Reading the interface of a minibinder against a bacterial ABM domain protein

The starting design is a 92-residue minibinder that lays two helices against a mostly helical patch of its target, an ABM domain-containing protein from Croceicoccus pelagius. All structures and effects on binding described here come from computation, not from experiment.

Target: MPLKKSNGSGEMQVIVAGWIRMEGEAAPTLLSAQGHIDAALAEKGCIAYEWAVYPGKTDTIFVFEQWETIDDLIAHLNAEPYFAMGGHLENAGIAGAEVLCHSVNKSQNIYGNDGLIAEEIFGIRTR

Starting design: GNSAREAAEETLGAVRKLAEKVRENPGLPPEIVRAKLELYLYMIGNLIRIYYERSIEEARENGEDPEEAAREFARWLERFLPRLAEVLREFQ

Predicted structure:
Amino acid sequence: MPLKKSNGSGEMQVIVAGWIRMEGEAAPTLLSAQGHIDAALAEKGCIAYEWAVYPGKTDTIFVFEQWETIDDLIAHLNAEPYFAMGGHLENAGIAGAEVLCHSVNKSQNIYGNDGLIAEEIFGIRTR
Amino acid sequence: GNSAREAAEETLGAVRKLAEKVRENPGLPPEIVRAKLELYLYMIGNLIRIYYERSIEEARENGEDPEEAAREFARWLERFLPRLAEVLREFQ
Repeated sequence: MPLKKSNGSGEMQVIVAGWIRMEGEAAPTLLSAQGHIDAALAEKGCIAYEWAVYPGKTDTIFVFEQWETIDDLIAHLNAEPYFAMGGHLENAGIAGAEVLCHSVNKSQNIYGNDGLIAEEIFGIRTR
Repeated sequence: GNSAREAAEETLGAVRKLAEKVRENPGLPPEIVRAKLELYLYMIGNLIRIYYERSIEEARENGEDPEEAAREFARWLERFLPRLAEVLREFQ
């Protein structure tokens, strides 16, 4: 899913990305969390909210989120879907995690309309 | 409907599992246990508040009696808090 452009108001979009390692197999816990994922996707400013089992590491969840503004992410961090997901994962047993929040200055599609890598990425030639 | 109540119950489960880990592993660093417990209590507190607020809001939206929704919340809380207190006593 491609990143959306900055909202043009001077407020930057936010990407949250990282992984959460469970004490056991992650897939059953994640499958039963679909309702929390759907609720987060419905929140104001949620552009992307992806939680997936990490290939080759069956105890690890890859997390990718994108929010229109930092205020939208902060609202999420104080909302039911966030706390419900947190409680669900902690009850299953979290062994470790590293999840970072990134402010998006610029976004560009890597591919052009012809399906090839863009000739420039942020003004730097790719070929 | 009651997803915040269910999440509070799940988070109480996490508190119980932490208590079990402490009993089984006395060498766990106390600061790590305290940080986890503080996190879980923070989460439970927010979920209790959300459950109350959603209960009142849903009753109003559905033309139901908000006072009956508040009584249902209170009955659950009266059962939930003693269970939480029981587990918390295991942490010293």

Along the binder's first helix, Ser3 and Ala4 meet target Glu80, Ala7 rests on target Ala84, and Glu10 hydrogen bonds to target His88. Binder Ala14 and Lys17 engage target Asn91, and Lys21 forms a salt bridge with target Glu23. On the second helix, Lys36 and Tyr40 hold target Glu90, while Tyr42, Met43, Asn46, Leu47 and Ile50 surround target Phe83. Each variant is built from and compared with the working design, meaning the best so far.

What does Y40R+N46V do? Prediction: it is computed to be strongly unfavorable. Binder Arg40 replaces tyrosine's hydrogen bond to target Glu90 with a salt bridge, and Val46 still touches target Phe83. However, binder Lys36 loses its own bridge to Glu90, and Ile50 leaves Phe83. The new charge pair may simply displace an existing one.

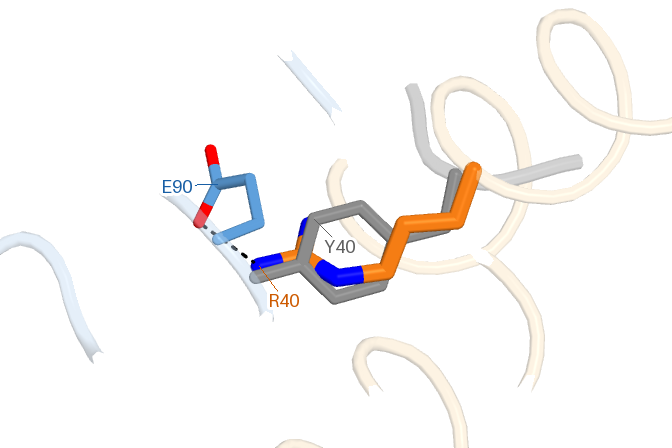
Y40R beside target Glu90, with the old side chain in gray, the new one in orange and the target in blue. Only one of the repeated predictions is pictured each time, with dashes for its possible hydrogen bonds; the description keeps to bonds found in a majority of the models.

How does A7S+M43L fare? Prediction: the variant is more likely to bind, by the model, and becomes the working design. Binder Ser7 stays on target Ala84, and Leu43 covers target Phe83 and Gly86 as methionine did. Nearby, binder Thr11 reaches target Gly87, and Glu10 and Lys17 gain hydrogen bonds to target Asn91 while Ala14 loses its own. Leucine, hydrophobic but less flexible than methionine, may seat the helices better, though either mutation could be responsible.

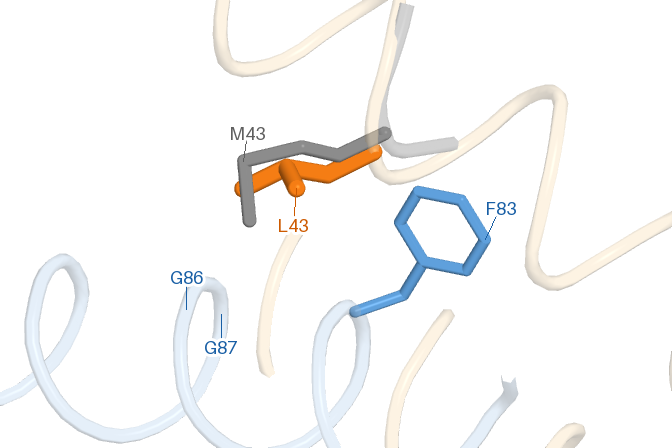
M43L with target Phe83, Gly86 and Gly87.

What about A14S+K17R? Prediction: the model makes binding much less likely. Binder Ala14 lay against target Glu90 and Asn91, and Lys17 hydrogen bonded to Asn91. The variant has no reliable placement on the target, so its contacts cannot be read. This closely fitted spot may resist even conservative changes.

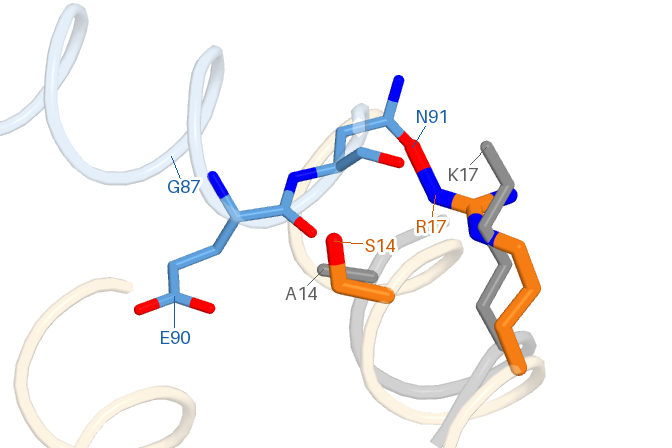
A14S+K17R with target Gly87, Glu90 and Asn91.

What follows from K17N+I50M? Prediction: the pair is computed to be unfavorable. Binder Met50 keeps isoleucine's contacts with target Glu80 and Phe83 and adds Ala79. The shorter Asn17 still bonds to the backbone of target Asn91 but gives up lysine's side-chain bond and packing there, a loss that may outweigh the gain.

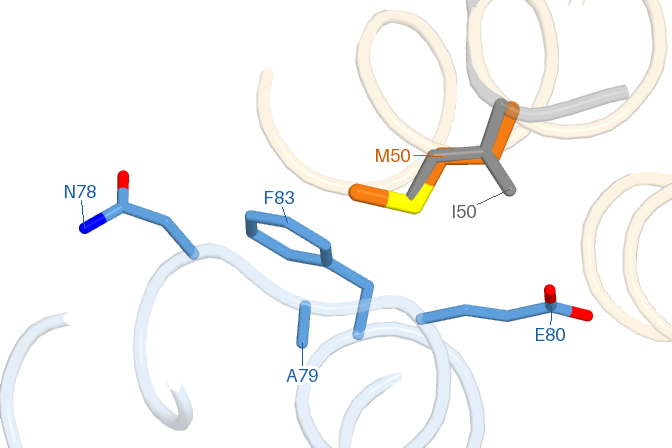
I50M with target Asn78, Ala79, Glu80 and Phe83.

How does Y40F+L43P compare? Prediction: it is far less likely to bind, by the model. No dependable complex emerges. Phenylalanine lacks the hydroxyl that bonded to target Glu90, and proline, which cannot donate a backbone hydrogen bond, probably distorts the binder helix where it meets target Phe83.

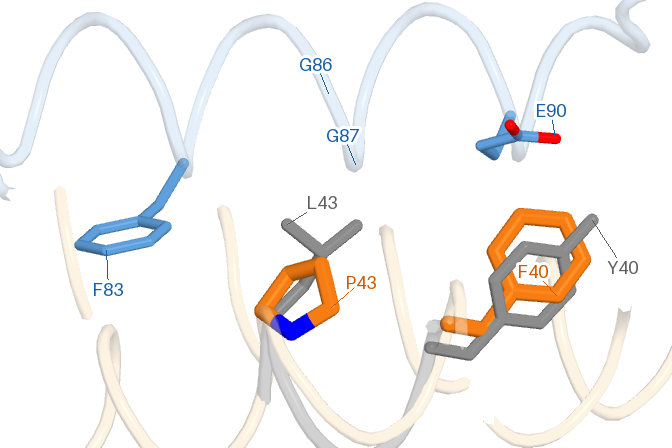
Y40F+L43P laid onto the earlier design's pose, with target Phe83, Gly86, Gly87 and Glu90.

What happens with K36R+Y42F? Prediction: the computed effect is very unfavorable. Binder Arg36 retains the salt bridge to target Glu90, and Phe42 remains on target Phe83. Elsewhere, binder Glu10 and Lys17 lose hydrogen bonds to target Asn91, and Leu39 loses a contact with Glu90. The mutated residues' own contacts do not explain the result, which may reflect a shift across the interface.

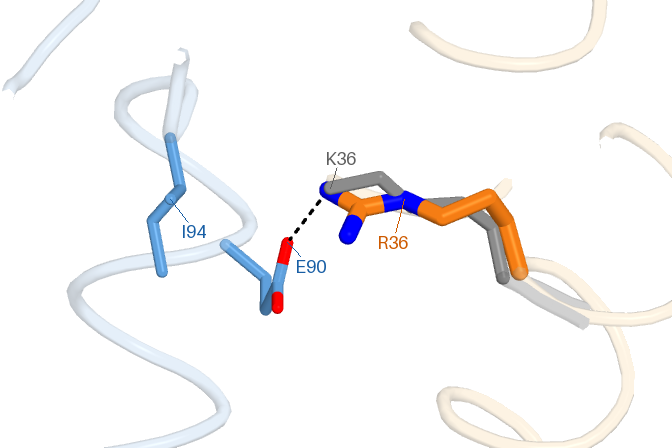
K36R with target Glu90 and Ile94.

And E10L+L43D? Prediction: binding becomes much less likely, by the model, and the binder's position is uncertain. Leu10 cannot reproduce glutamate's hydrogen bond to target His88. Asp43 would bring a charge against target Phe83 and Gly86, which offer little to compensate for the water it must shed.

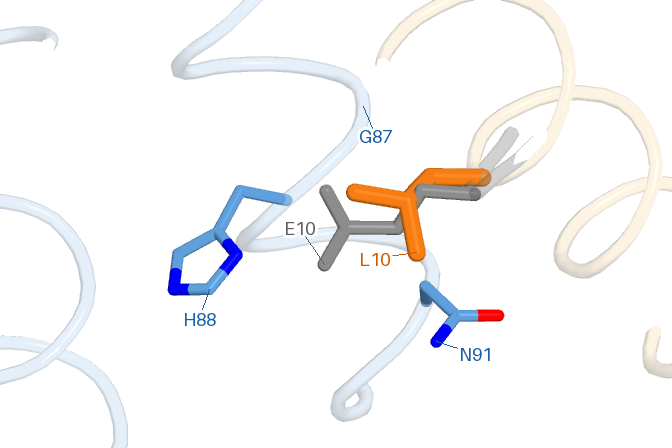
E10L with target Gly87, His88 and Asn91.

What is the effect of A14I+L43Q? Prediction: it is computed to be highly unfavorable, with no convincing bound arrangement. Branched isoleucine may not fit where binder Ala14 sat against target Glu90 and Asn91, and glutamine puts a polar amide where leucine covered target Phe83.

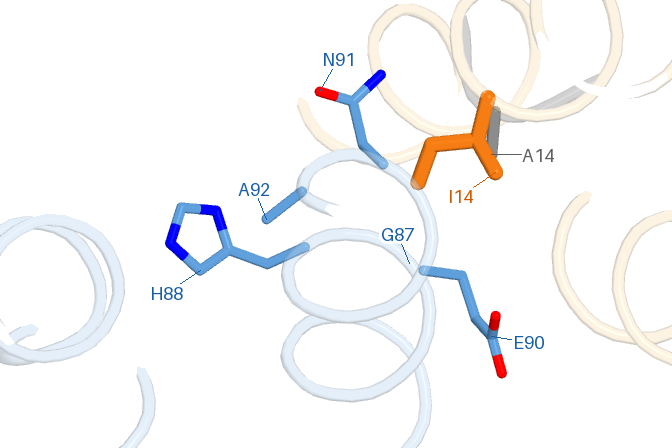
A14I laid onto the earlier design's pose, with target Gly87, His88, Glu90 and Asn91.

Where does A4N+G13T lead? Prediction: this variant is much less likely to bind, by the model. Binder Thr13 now rests on target Asn91, which glycine only grazed. Asn4 still touches target Glu80 but loses alanine's backbone hydrogen bond, and binder Leu39 parts from target Glu90. Exposed backbone amides at the start of a helix suit a carboxylate, so that lost bond may matter.

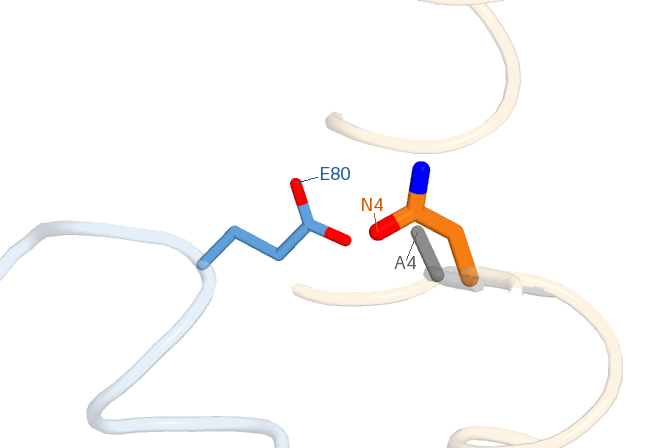
A4N with target Glu80.

What does S3Y+L39H bring? Prediction: the change is computed to be unfavorable. Binder Tyr3 exchanges serine's hydrogen bond to target Glu80 for contact with target His36. His39 lies against target Glu90 as leucine did, but the salt bridge from binder Lys36 disappears, as do bonds from Glu10 and Lys17 to target Asn91. The new packing and a regained bond from binder Ala14 apparently do not make up for these.

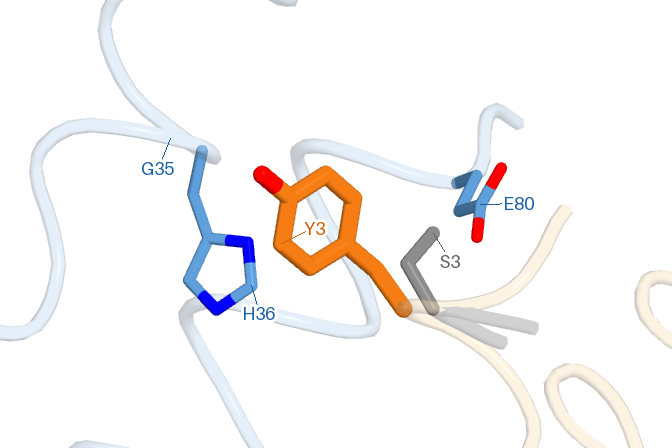
S3Y with target Gly35, His36 and Glu80.

How about K36N+L43S? Prediction: by the model, it is far less likely to bind, and no clear binding mode appears. Neutral Asn36 cannot form lysine's salt bridge with target Glu90, and small, polar Ser43 would probably leave target Phe83 and Gly86 poorly covered.

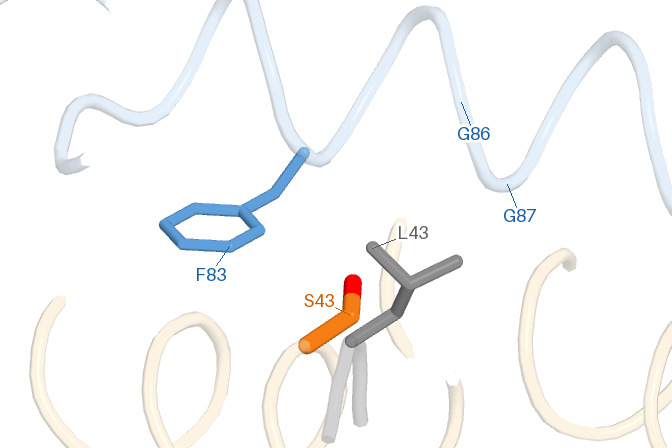
L43S with target Phe83, Gly86 and Gly87.

What comes of A4V+K36I? Prediction: the pair is computed to be strongly unfavorable, leaving the complex unresolved. Isoleucine removes the binder charge that paired with target Glu90. Valine is bulkier and less suited to a helix than alanine, and may disturb the backbone's approach to target Glu80.

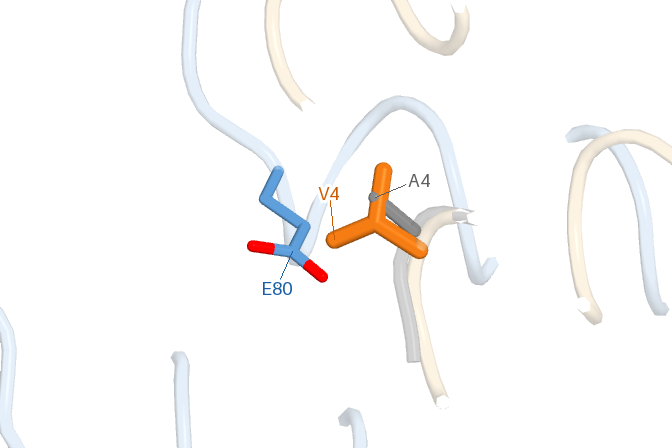
A4V laid onto the earlier design's pose, with target Glu80.

How does E10D+L43N turn out? Prediction: the model finds it much less likely to bind and cannot place it reliably. Binder Asp10 keeps glutamate's charge but may fall short of target His88. Asn43 is close to leucine in size, yet its polarity seems a poor match for target Phe83.

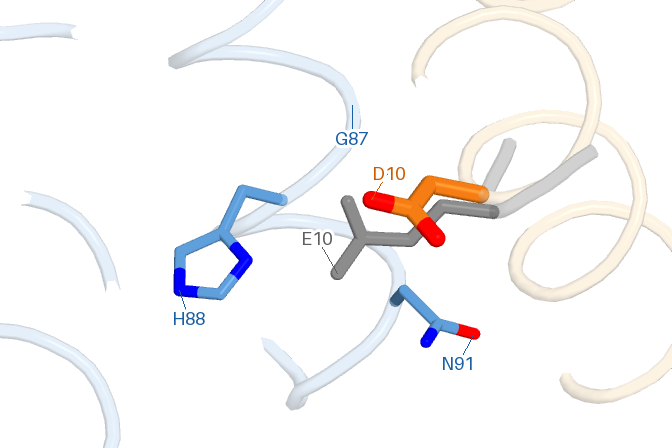
E10D with target Gly87, His88 and Asn91.

What about A4Q+K17Y? Prediction: the computed outcome is very unfavorable, without a trustworthy structure of the complex. Glutamine adds bulk where binder Ala4 met target Glu80, and a rigid tyrosine ring is unlikely to copy the way flexible Lys17 bonded to both the backbone and side chain of target Asn91.

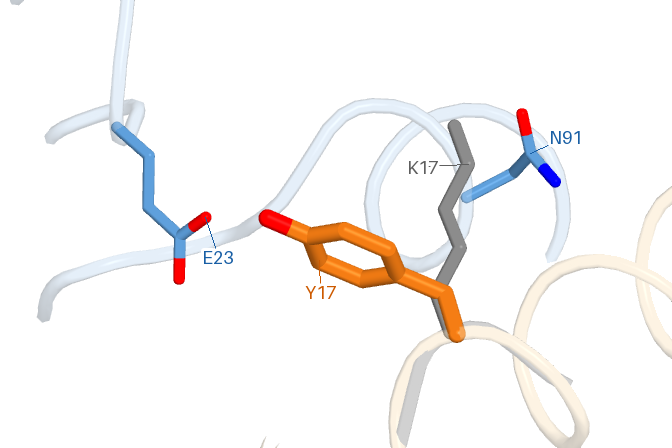
K17Y laid onto the earlier design's pose, with target Glu23 and Asn91.

And A4N+A14L? Prediction: binding is far less likely, by the model. Both mutations enlarge binder alanines that sat directly against the target, one at Glu80 and the other at Glu90 and Asn91. Crowding is a plausible cause, although the variant's placement is too uncertain to show it.

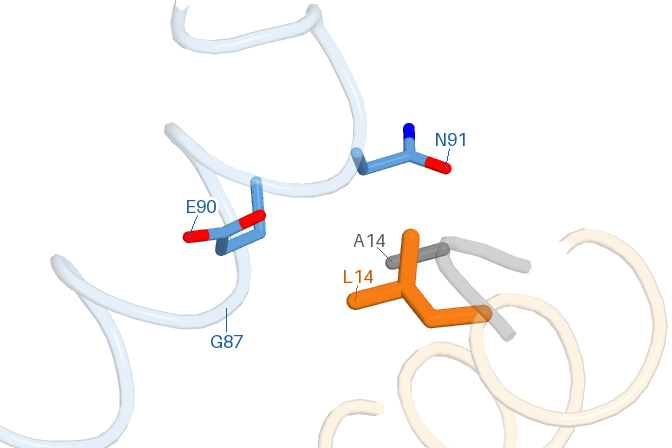
A14L with target Gly87, Glu90 and Asn91.

What does K17T+N46W do? Prediction: it is computed to be highly unfavorable, and the binder finds no settled position. Threonine probably lacks lysine's reach to target Asn91, while tryptophan may overfill the space asparagine occupied beside target Phe83.

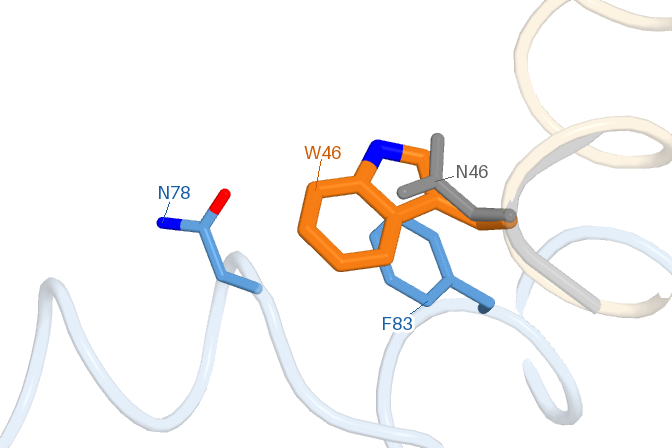
N46W laid onto the earlier design's pose, with target Asn78 and Phe83.

How does E10D+T11I fare? Prediction: the variant is much less likely to bind, by the model, with no credible docked arrangement. Shortening binder Glu10 may cost its bond to target His88. Binder Thr11 lay against target Gly87, essentially bare backbone, where isoleucine could push the helices apart.

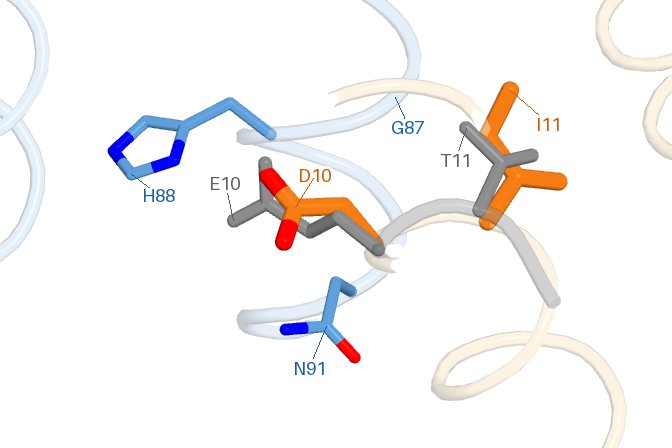
E10D+T11I with target Gly87, His88 and Asn91.

What happens with E6A+Y40M? Prediction: the pair is computed to be favorable and joins the working design. Binder Met40 lies against target Glu90 without tyrosine's hydrogen bond, so that bond appears dispensable. Position 6 makes no lasting target contact before or after, though alanine may steady the binder helix. The contacts alone do not explain the gain or say which mutation supplies it.

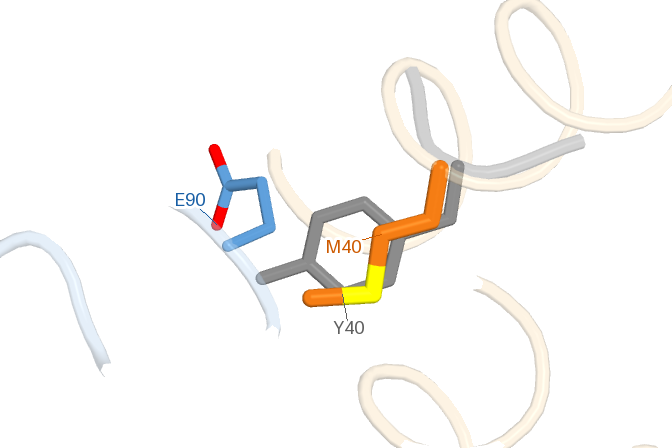
Y40M with target Glu90.

What is the effect of K17R+L43E? Prediction: the model makes binding far less likely, so the working design stands. Binder Arg17 leaves target Asn91 for a salt bridge with target Glu23. Glu43 still covers target Phe83 and Gly86 but brings its negative charge near target Glu90, which loses its bridge to binder Lys36. Repulsion and a looser hold on Asn91 may both contribute.

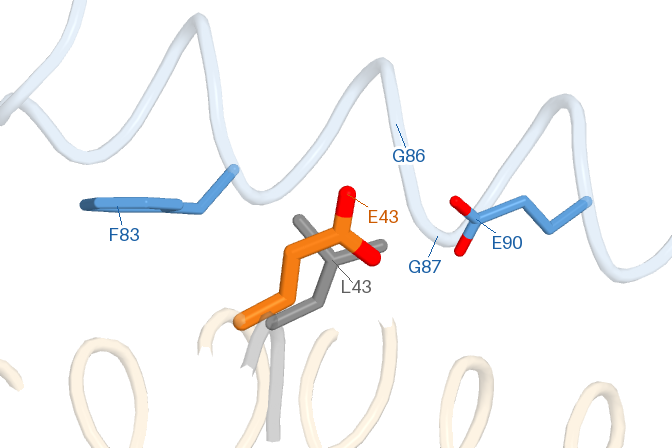
L43E with target Phe83, Gly86, Gly87 and Glu90.

The best design overall carries A7S+M43L and E6A+Y40M. By the model it is far more likely to bind than the starting design, and its interface is predicted with confidence.

Final design: GNSARASAEETLGAVRKLAEKVRENPGLPPEIVRAKLELMLYLIGNLIRIYYERSIEEARENGEDPEEAAREFARWLERFLPRLAEVLREFQ

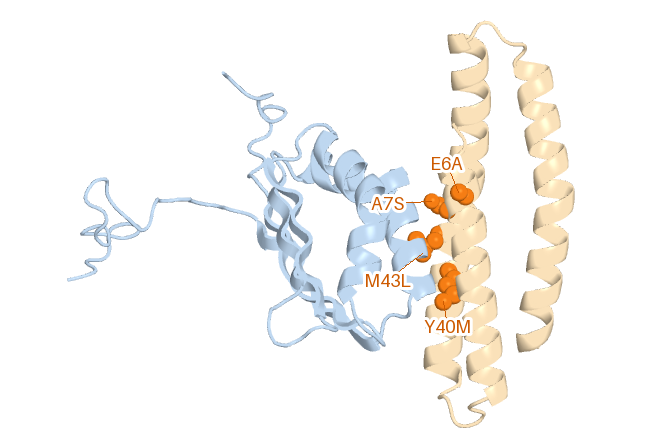
The whole final complex, with the target in pale blue, the binder in pale orange and side chains that differ from the start as orange spheres.

Because the mutations came in pairs, preferences at single positions are inferences. On the binder's second helix, the predictions favor a hydrophobic residue such as leucine at 43, enclosing target Phe83 together with Tyr42, Asn46, Leu47 and Ile50. At target Glu90 they favor a salt bridge from binder Lys36, which in the final design also bonds to the backbone of target Ile94, and an uncharged packing partner such as methionine at 40.

On the first helix, they favor small residues where the binder runs close to the target: Ser3 and Ala4 at Glu80, Ser7 at Ala84, Thr11 at Gly87, and Ala14 at Glu90 and Asn91. Long charged side chains span the wider gaps, with binder Glu10 reaching target His88, Lys17 reaching Asn91 and Lys21 reaching Glu23. The predictions argue against enlarging binder positions 4 and 14, replacing Glu10, Lys17 or Lys36 even with close relatives, and putting proline or a polar or acidic residue at 43.